Target: MOSC domain-containing protein, from unclassified Mesorhizobium (possibly one domain of the full protein).

Target sequence: IAVRCAFRCRAGGREPWYPRGTEMRNERQLSIVAADELAVVAQRMGLAEIRPEWIGANLVIEGVPNLSMLPAGTLLFFKGGVTIKIDVQNGPCRIAGRSIAENAGMADVEAGALLFPKVAKRLRGVVAWVEKPGTVRVREEISVRVPEQWIY

Starting binder, 70 residues: QMSREELRRRLRRVERAIIYYMLRQLAAAAGKGDAKPHIKTSDGEEVEDIDPEQFERLLDERDELVEALQ

Predicted complex (target, then binder):
Amino acid sequence: IAVRCAFRCRAGGREPWYPRGTEMRNERQLSIVAADELAVVAQRMGLAEIRPEWIGANLVIEGVPNLSMLPAGTLLFFKGGVTIKIDVQNGPCRIAGRSIAENAGMADVEAGALLFPKVAKRLRGVVAWVEKPGTVRVREEISVRVPEQWIY
Amino acid sequence: QMSREELRRRLRRVERAIIYYMLRQLAAAAGKGDAKPHIKTSDGEEVEDIDPEQFERLLDERDELVEALQ
């Protein structure tokens, strides 16, 4: 089954766009997060937002519900030809929580660091690999294919 | 309590319901609102159609079942 969703791609965490897009080399490991999942985590932490670069995300996607729960082996087909394969759910940890608390300016950084793993369960995104190389561009459309063995 | 075989059977049912729900949500996001994704089961059992509240509870139950089967 293939589902196509629009998303926003961010190169290098701090650069919101490249004129030619972001090169995705074969076997590059990526941290991918979902904008809607980060918004939920931010709300649970009492923050206006969580910026993807605070937790080292390589790609931010939109319009893929439950991204963090997509099974291993799920393929993301980018309209421009790149294919990315989901490896594993990314676990929220205190180190990422501390980065969020510090960057957001929380009064009690340690409390924020401990809160993040508790409220970000199944919302921290996924780790993935580049299967077919190419260039990914901001707002490039993707199609999602969930592997048949997970459907059993 | 539940035997290991009963735990495995329940885990299969829970995982099928979770994936079916997720596939419906993906289809809706792609503009195919009422599409019913095809899921092949090895035993021919029907897959439960769940709501968002049940989805969250089943995700927790899945984690518990996986832990119990370790």
């Amino acid at each position: 089954i293939a589902v196509r969703c629009a998303f926003r791609c961010r190169a290098g965490g701090r650069e919101p766009w490249y004129p030619r897009g972001t090169e995705m080399r074969n076997e590059r490991q990526l941290s991918i997060v979902a904008a809607d999942e980060l918004a939920v985590v931010a709300q649970r932490m009492g923050l206006a937002e969580i910026r993807p670069e605070w937790i080292g995300a390589n790609l931010v996607i939109e319009g893929v519900p439950n991204l963090s729960m997509l099974p291993a082996g799920t393929l993301l087909f980018f309209k421009g030809g790149v294919t990315i394969k989901i490896d594993v759910q990314n676990g929220p940890c205190r180190i990422a929580g501390r980065s969020i608390a510090e960057n957001a300016g929380m009064a009690d950084v340690e409390a924020g660091a401990l809160l993040f793993p508790k409220v970000a369960k199944r919302l921290r995104g996924v780790v993935a690999w580049v299967e077919k190389p190419g260039t990914v561009r901001v707002r490039e459309e993707i199609s999602v294919r969930v592997p048949e063995q997970w459907i059993y | 309590q539940m035997s290991r075989e009963e735990l495995r059977r329940r885990l299969r049912r829970v995982e099928r319901a979770i994936i079916y729900y997720m596939l419906r949500q993906l289809a809706a996001a792609a503009g195919k609102g009422d599409a019913k994704p095809h899921i092949k089961t090895s035993d021919g059992e029907e897959v439960e159609d769940i709501d968002p509240e049940q989805f969250e509870r089943l995700l927790d139950e899945r984690d518990e079942l996986v832990e119990a089967l370790q």

Every structure and every outcome below is computed: "better" and "worse" reflect predicted interface scores, and no affinity has been measured.

## Trial 1: Q25K

Problem: Q25 lies in helix 1 of the binder. The substitution Q25K exchanges a neutral polar side chain for a longer, positively charged one. How does the design fare against the incumbent, here the starting design?

Solution: Predicted binding is essentially unchanged, and the starting design stays the incumbent. In the model, Q25 rests against the target's P65, and K25 does the same. Proline has no charge to reward or punish the lysine, which probably explains why the swap matters so little.

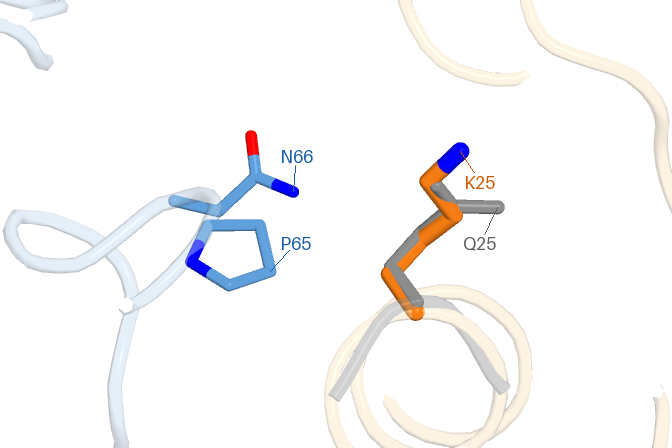
Q25K in close-up, with the old side chain gray, the new one orange and the target's P65 and N66 blue. Here and below, any dashes link polar atoms that lie close in one sampled model; the text follows the consensus of the predictions, so the two can differ.

## Trial 2: A30W

Problem: A30 is a small residue near the end of helix 1. The substitution A30W puts the largest natural side chain in its place. Does the added surface help?

Solution: The predicted effect is strongly negative, and the starting design remains the incumbent. A30 makes only light contact with the target's V3. With W30 the model no longer places the residue against the target with any confidence, so there are no new contacts to interpret. The likeliest reason is size: a space that suits alanine may not admit tryptophan's bulky double ring.

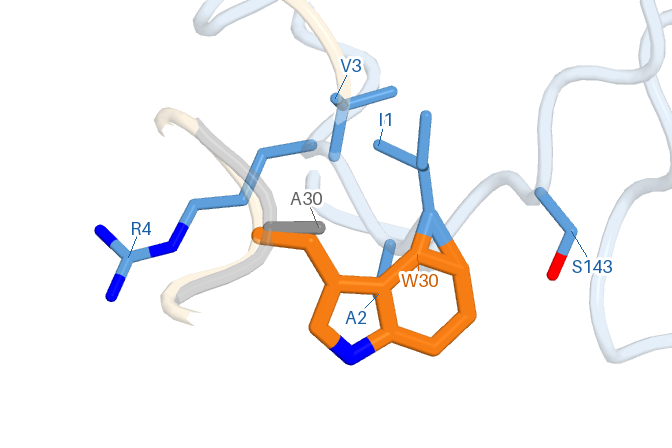
A30W in close-up, with the target's I1, A2, V3, R4 and S143.

## Trial 3: I19V/Q25E/F55V

Problem: Three substitutions arrive together. I19V and Q25E are in helix 1, F55V in helix 2. Two trim hydrophobic side chains, and the third turns a neutral residue negative. What is the combined result?

Solution: The combination is inferior by the score, and the starting design is kept. Before the change, I19 lightly touches the target's V146 and I151, Q25 rests on P65, and F55 covers N66. Afterwards none of the three new residues has a reliable placement. Smaller side chains offer less hydrophobic surface, which may contribute, but the trial cannot say which substitution does the harm. Q25K was neutral at position 25, yet that says little about a negative charge there.

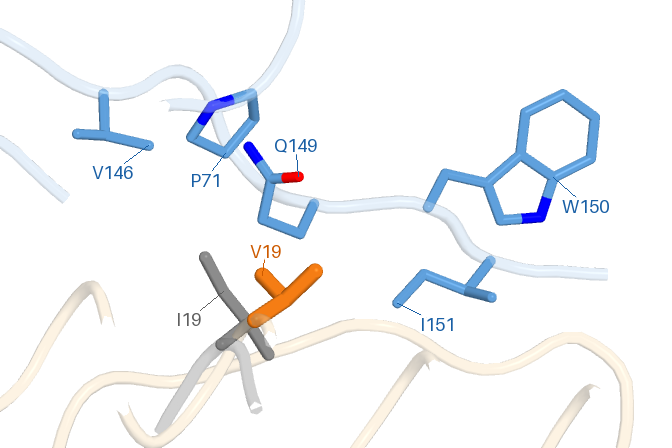
I19V in close-up, with the target's P71, V146, Q149, W150 and I151.

## Trial 4: R62E

Problem: R62 sits in helix 2 and has no lasting contact with the target in the model. R62E reverses its charge. Can a residue with so little contact matter?

Solution: It can: the design is superior by the score, and R62E is carried forward into a new incumbent. E62 comes just close enough to graze the target's R122. The probable reason is charge, since an arginine near R122 would face a like charge, whereas a glutamate faces an opposite one. Other contacts shift as well. The binder's F55 now reaches M69, and K40 gains a backbone-to-backbone hydrogen bond with I151, while M22 loses L70 and D60 loses its salt bridge with R122.

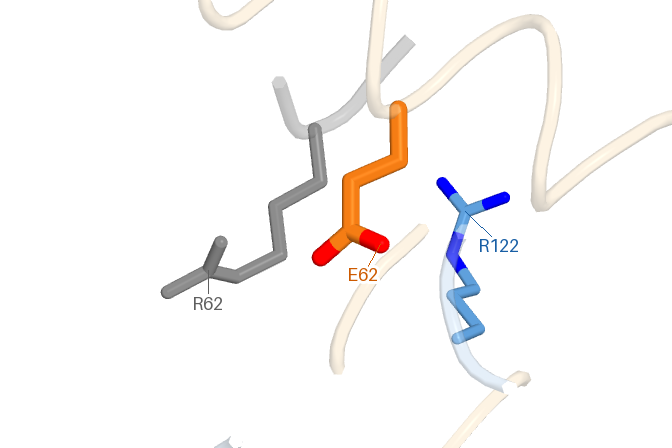
R62E in close-up, with the target's R122.

## Trial 5: F55T

Problem: With R62E in place, F55 in helix 2 lies against the target's M69. F55T replaces the aromatic ring with a small, partly polar side chain. What does the interface lose?

Solution: A great deal, by prediction: the result is far inferior, and the R62E design stays the incumbent. T55 keeps no steady contact with the target. M22 picks up L70 and P71, but I19 lets go of P71, and the gains evidently do not compensate. Because this substitution was made alone, the loss belongs to it. The natural inference is that M69, a hydrophobic residue, needs a large hydrophobic partner that threonine cannot supply.

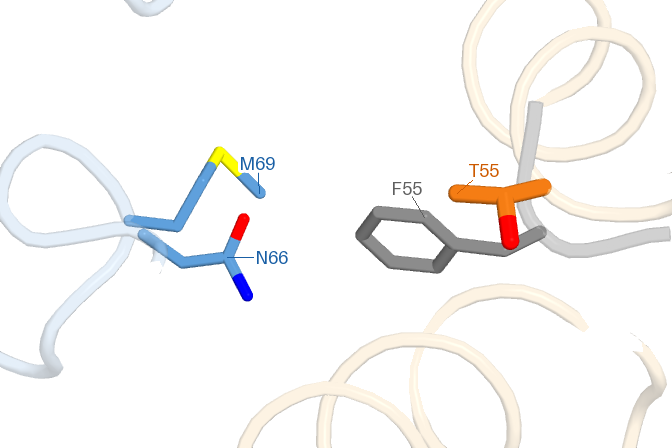
F55T in close-up, with the target's N66 and M69.

## Trial 6: I19M

Problem: I19, in helix 1, touches the target's P71, Q149 and I151 in the incumbent. I19M keeps the side chain hydrophobic but makes it longer and unbranched. Is that a gain, a loss or neither?

Solution: Predicted binding is improved, and I19M joins R62E in the incumbent. The contacts do not show why. M19 meets the same three target residues as I19 did. Elsewhere, L23 gains I1 while F55 loses its hold on M69, a mixed exchange. Methionine's longer, more flexible chain may fit this surface more closely, but that is only a guess.

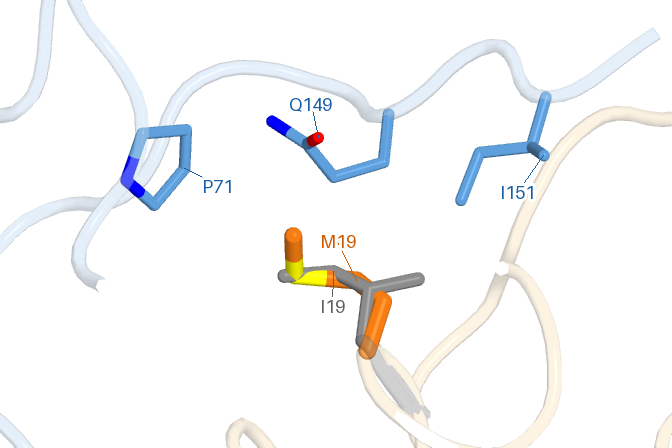
I19M in close-up, with the target's P71, Q149 and I151.

## Trial 7: L26Y/F55L/D63W

Problem: L26Y adds a ring and a hydroxyl in helix 1. In helix 2, F55L removes a ring and D63W trades a negative charge for a large aromatic group. Do the three together beat the incumbent?

Solution: No, they are far inferior by the score, and the incumbent stands. L26 had lain against V3, P65 and V144. Y26 keeps P65, adds L70 and V146, and forms hydrogen bonds to the backbone of N66 and L70. Yet L55 has no steady contact, and W63 rests on K121 without the salt bridges that D63 made to K121 and R122. Farther off, R12 and R16 lose their hydrogen bonds to the backbone of Y152 and I151. Losing a negative charge opposite two positive ones is a plausible cost, but the trial does not separate the three substitutions.

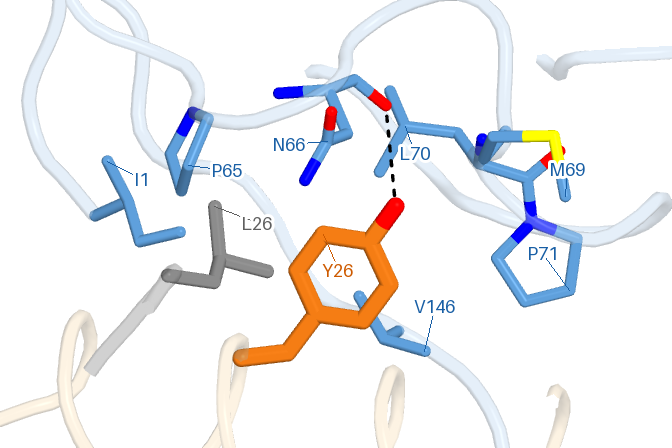
L26Y in close-up, with the target's I1, P65, N66, M69, L70, P71 and V146.

## Trial 8: K40R

Problem: K40 is in the loop between the binder's helices. K40R keeps the positive charge and changes the group that carries it. Does the target notice?

Solution: Hardly: predicted binding is about the same, and K40 is retained. Both residues lie against E148 and W150, and both keep backbone-to-backbone hydrogen bonds with Q149 and I151. The salt bridge from K40 to E148 is absent with R40, and L23 loses I1, but neither change moves the outcome. A backbone pairing that does not depend on the side chain probably helps make the position tolerant.

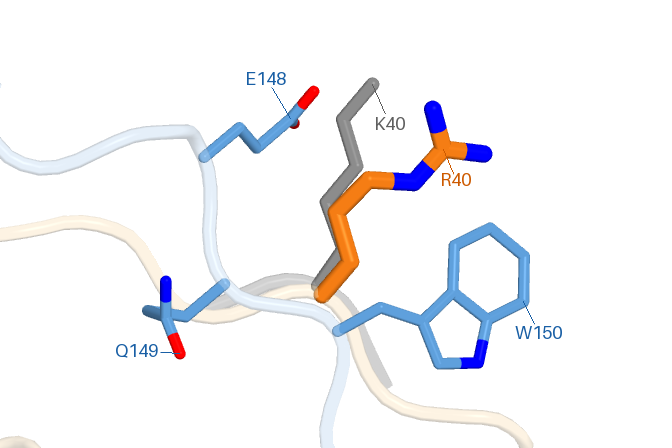
K40R in close-up, with the target's E148, Q149 and W150.

## Trial 9: L26I

Problem: Leucine and isoleucine have the same atoms, arranged differently. At position 26 in helix 1, does L26I leave the design as good as the incumbent?

Solution: It does not. The predicted effect is negative, and L26 stays. The leucine touches V3, P65 and V144, whereas I26 keeps V3, gains L70 and gives up the other two. M22 also loses N66, although F55 regains M69 and E62 forms a salt bridge with R122. Size and hydrophobicity are nearly equal, so the difference presumably lies in side-chain shape.

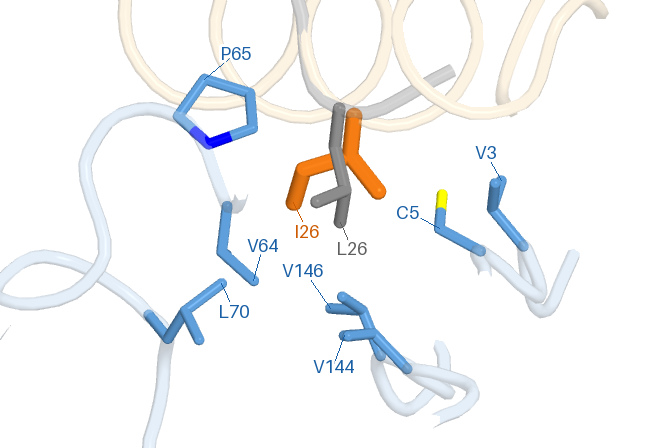
L26I in close-up, with the target's V3, C5, V64, P65, L70, V144 and V146.

## Trial 10: L23M/A29L/F55W

Problem: Here are three hydrophobic replacements: L23M and A29L in helix 1, F55W in helix 2. Two of them enlarge the side chain. Does more hydrophobic bulk raise the score?

Solution: The combination is far inferior, and the incumbent is unchanged. Locally little looks wrong. M23 trades I1 and V146 for Q149 and I151, L29 stays on P65 as A29 did, and W55 rests on M69. The visible losses are elsewhere: R12 and R16 no longer make their hydrogen bonds to the backbone of Y152 and I151. Added bulk may have shifted the helix, but which substitution is responsible remains open.

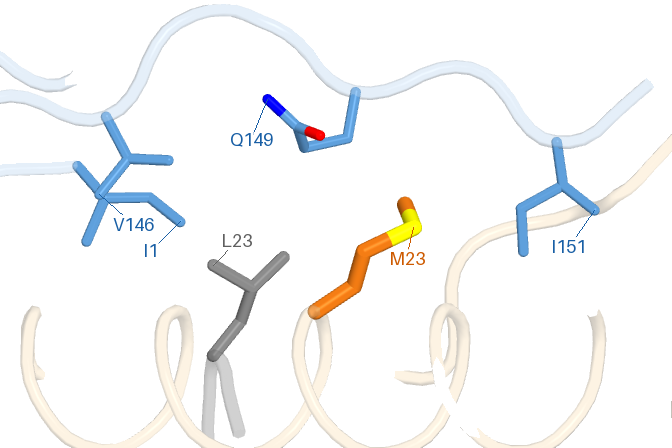
L23M in close-up, with the target's I1, V146, Q149 and I151.

## Trial 11: R16M/K40R/L59F

Problem: R16M removes a charge from helix 1, K40R is the loop swap already seen alone, and L59F puts a ring in helix 2. What happens when they are combined?

Solution: The predicted effect is strongly negative, and the incumbent holds. R16 had touched I151 and made a side-chain hydrogen bond to its backbone; M16 keeps the touch but not the bond. F59 preserves everything L59 had, namely contact with M69 and R122 and a backbone hydrogen bond to R122. K40R was neutral by itself, so suspicion falls on the other two, with R16M the more likely since methionine cannot replace arginine's hydrogen bond. That remains an inference, as neither was tried alone.

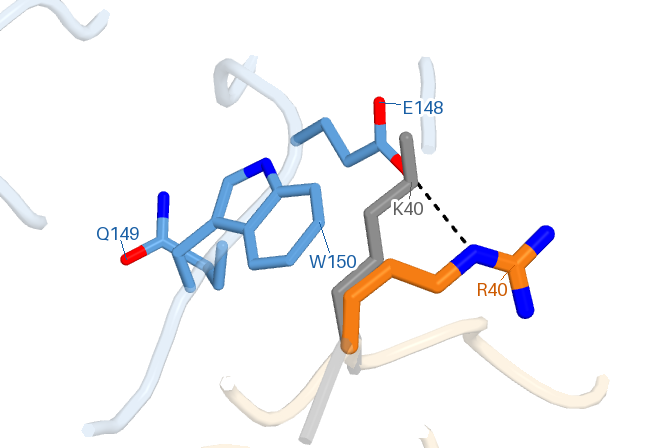
K40R in close-up, with the target's E148, Q149 and W150.

## Trial 12: T41S

Problem: T41, in the loop, lightly touches the target's I151. T41S removes one methyl group. Is the difference detectable?

Solution: Predicted binding is unchanged, and T41 is kept. S41 still grazes I151 and now Y152 too, while E15 gains I151 and L23 loses I1. The two side chains share a hydroxyl and differ little in size, so a small effect is what one would expect.

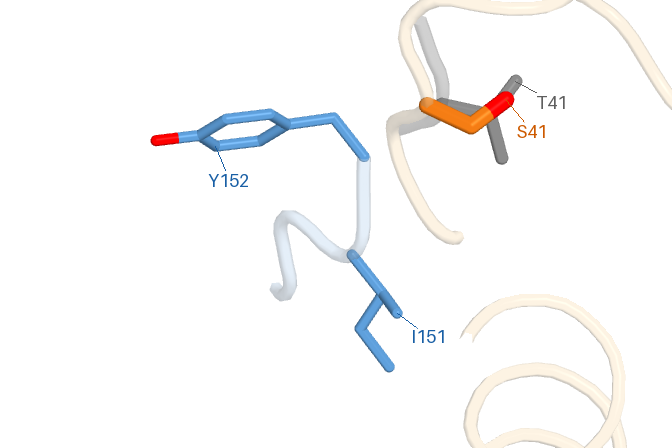
T41S in close-up, with the target's I151 and Y152.

## Trial 13: P52E

Problem: P52 is in helix 2. P52E substitutes a charged, flexible side chain for a rigid one. Does it alter the predicted interface?

Solution: The score is about the same, and the incumbent stays. Neither P52 nor E52 has a steady contact with the target, which is probably the whole explanation: a charge this far from the partner has little to act on.

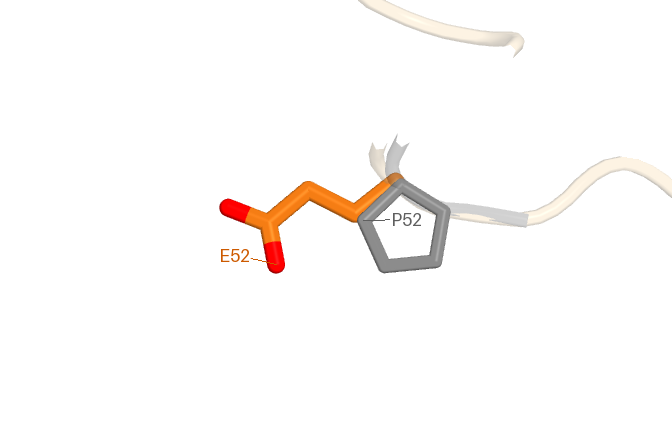
P52E in close-up, where no target residue is close enough to be drawn.

## Trial 14: E62D

Problem: Position 62 carries the glutamate introduced by R62E. E62D keeps the negative charge on a shorter side chain. Does the length matter?

Solution: Not measurably by the score: the two are level, and E62 is retained. E62 only grazes R122, and D62 has no steady contact at all; L23 also loses I1. Since both acids do equally well, the sign of the charge probably counts for more here than close contact.

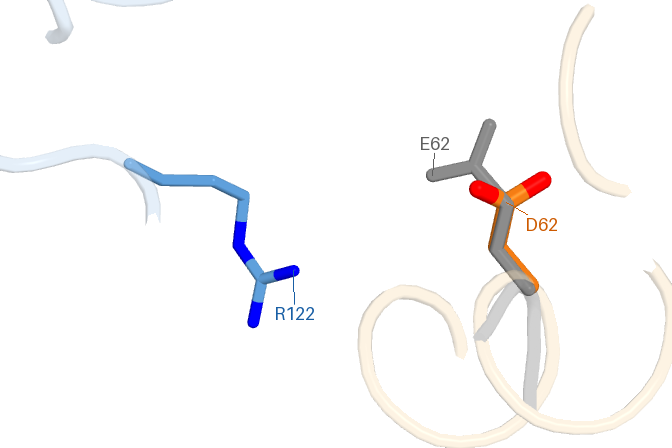
E62D in close-up, with the target's R122.

## Trial 15: M22L/A30V/G33K

Problem: M22L and A30V are in helix 1, and G33K is in the loop just after it. Position 30 has already been tested with tryptophan. How does this more modest enlargement, with its two companions, compare with the incumbent?

Solution: The combination is superior by the score, and all three substitutions are carried forward. L22 keeps M22's contacts with N66 and M69. A30 had touched V3; V30 lies instead against C5 and F7. K33, like G33, has no steady contact. F55 regains M69, and L23 loses I1. The clearest local change is at position 30, where valine offers more hydrophobic surface than alanine without tryptophan's bulk, but the gain cannot be assigned to it alone.

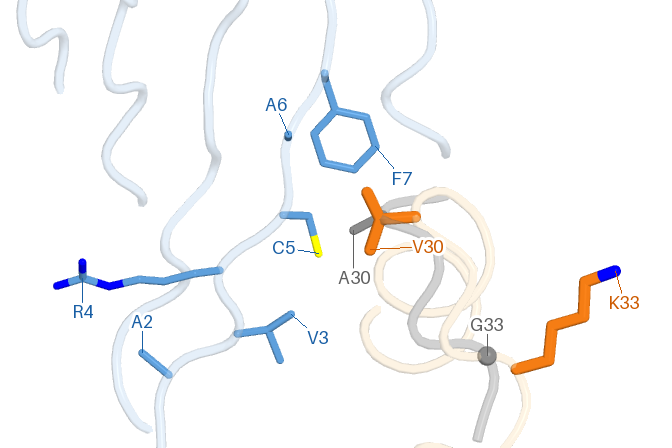
A30V and G33K in close-up, with the target's A2, V3, R4, C5, A6 and F7.

## Trial 16: L22V

Problem: The new incumbent has leucine at position 22 in helix 1. L22V shortens it. Is the contact lost?

Solution: No, and predicted binding is about the same, so L22 stays. V22 still reaches N66 and M69. Around it, V30 gains V3 and E62 gains a salt bridge with R122, while L26 loses P65. Valine is still hydrophobic, which is apparently enough at this position.

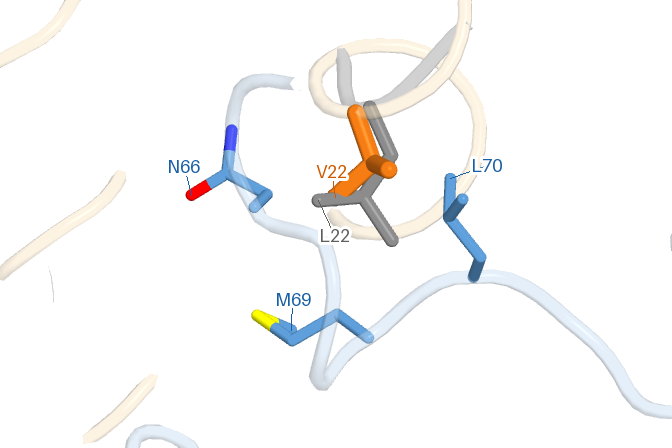
L22V in close-up, with the target's N66, M69 and L70.

## Trial 17: R9K/T41S/P52E

Problem: R9K, in helix 1, preserves a positive charge. It is joined by T41S in the loop and P52E in helix 2, both seen before in an earlier incumbent. Do three mild changes add up to something?

Solution: They do not: the score is level with the incumbent, which is kept. Positions 9 and 52 have no steady target contact before or after. S41 grazes I151 and Y152, where T41 touched only I151, and I39 gains Q149. The result agrees with the neutral outcomes of T41S and P52E alone, and R9K conserves charge at a site away from the target.

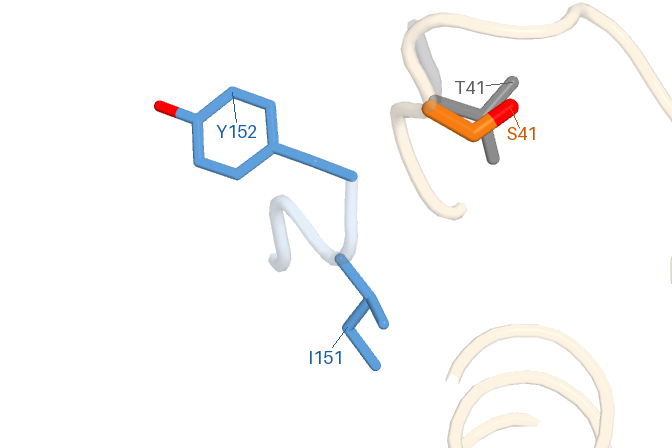
T41S in close-up, with the target's I151 and Y152.

## The best design

The overall best is the design from trial 15, which carries I19M, M22L, A30V, G33K and R62E. It is far superior to the starting design by the score, and its modelled interface is confidently placed.

Final binder: QMSREELRRRLRRVERAIMYYLLRQLAAAVGKKDAKPHIKTSDGEEVEDIDPEQFERLLDEEDELVEALQ

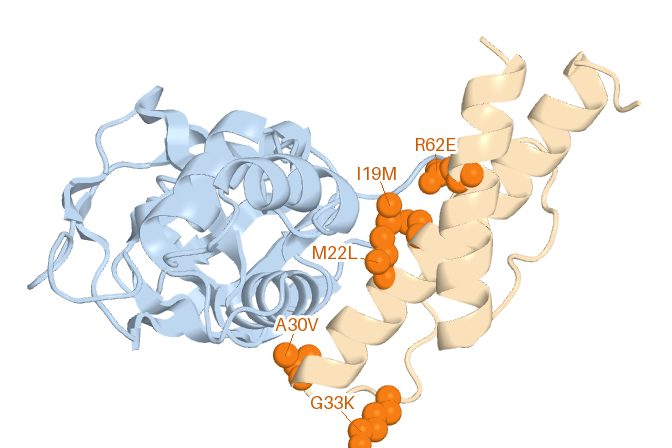
The whole final complex, with the target pale blue, the binder pale orange and the side chains that differ from the start shown as orange spheres.

## What this target wants from a binder

The predictions favor a hydrophobic face on helix 1. Position 26 should be leucine, since isoleucine alone is inferior. Methionine is preferred to isoleucine at 19. Position 22 accepts leucine or valine alike, over N66 and M69. Position 30, facing C5 and F7, seems to suit a modest side chain: valine belongs to an improved combination, while tryptophan is strongly disfavored.

In helix 2, position 55 calls for phenylalanine against M69. Threonine is costly there, and valine, leucine and tryptophan appear only in combinations that lose. Near the target's K121 and R122, negative charge is favored: glutamate and aspartate serve equally at 62, and D63 supplies salt bridges.

At the target's far end, R12 and R16 make side-chain hydrogen bonds to the backbone of I151 and Y152. Keeping them looks prudent, though R16 was changed only in company. The loop at position 40 pairs with the target's backbone and accepts lysine or arginine.

What to avoid is oversized groups in tight places, small or polar ones over M69, and positive charge beside R122. Positions 9, 41 and 52 tolerate the mild changes tried, so they offer little to gain.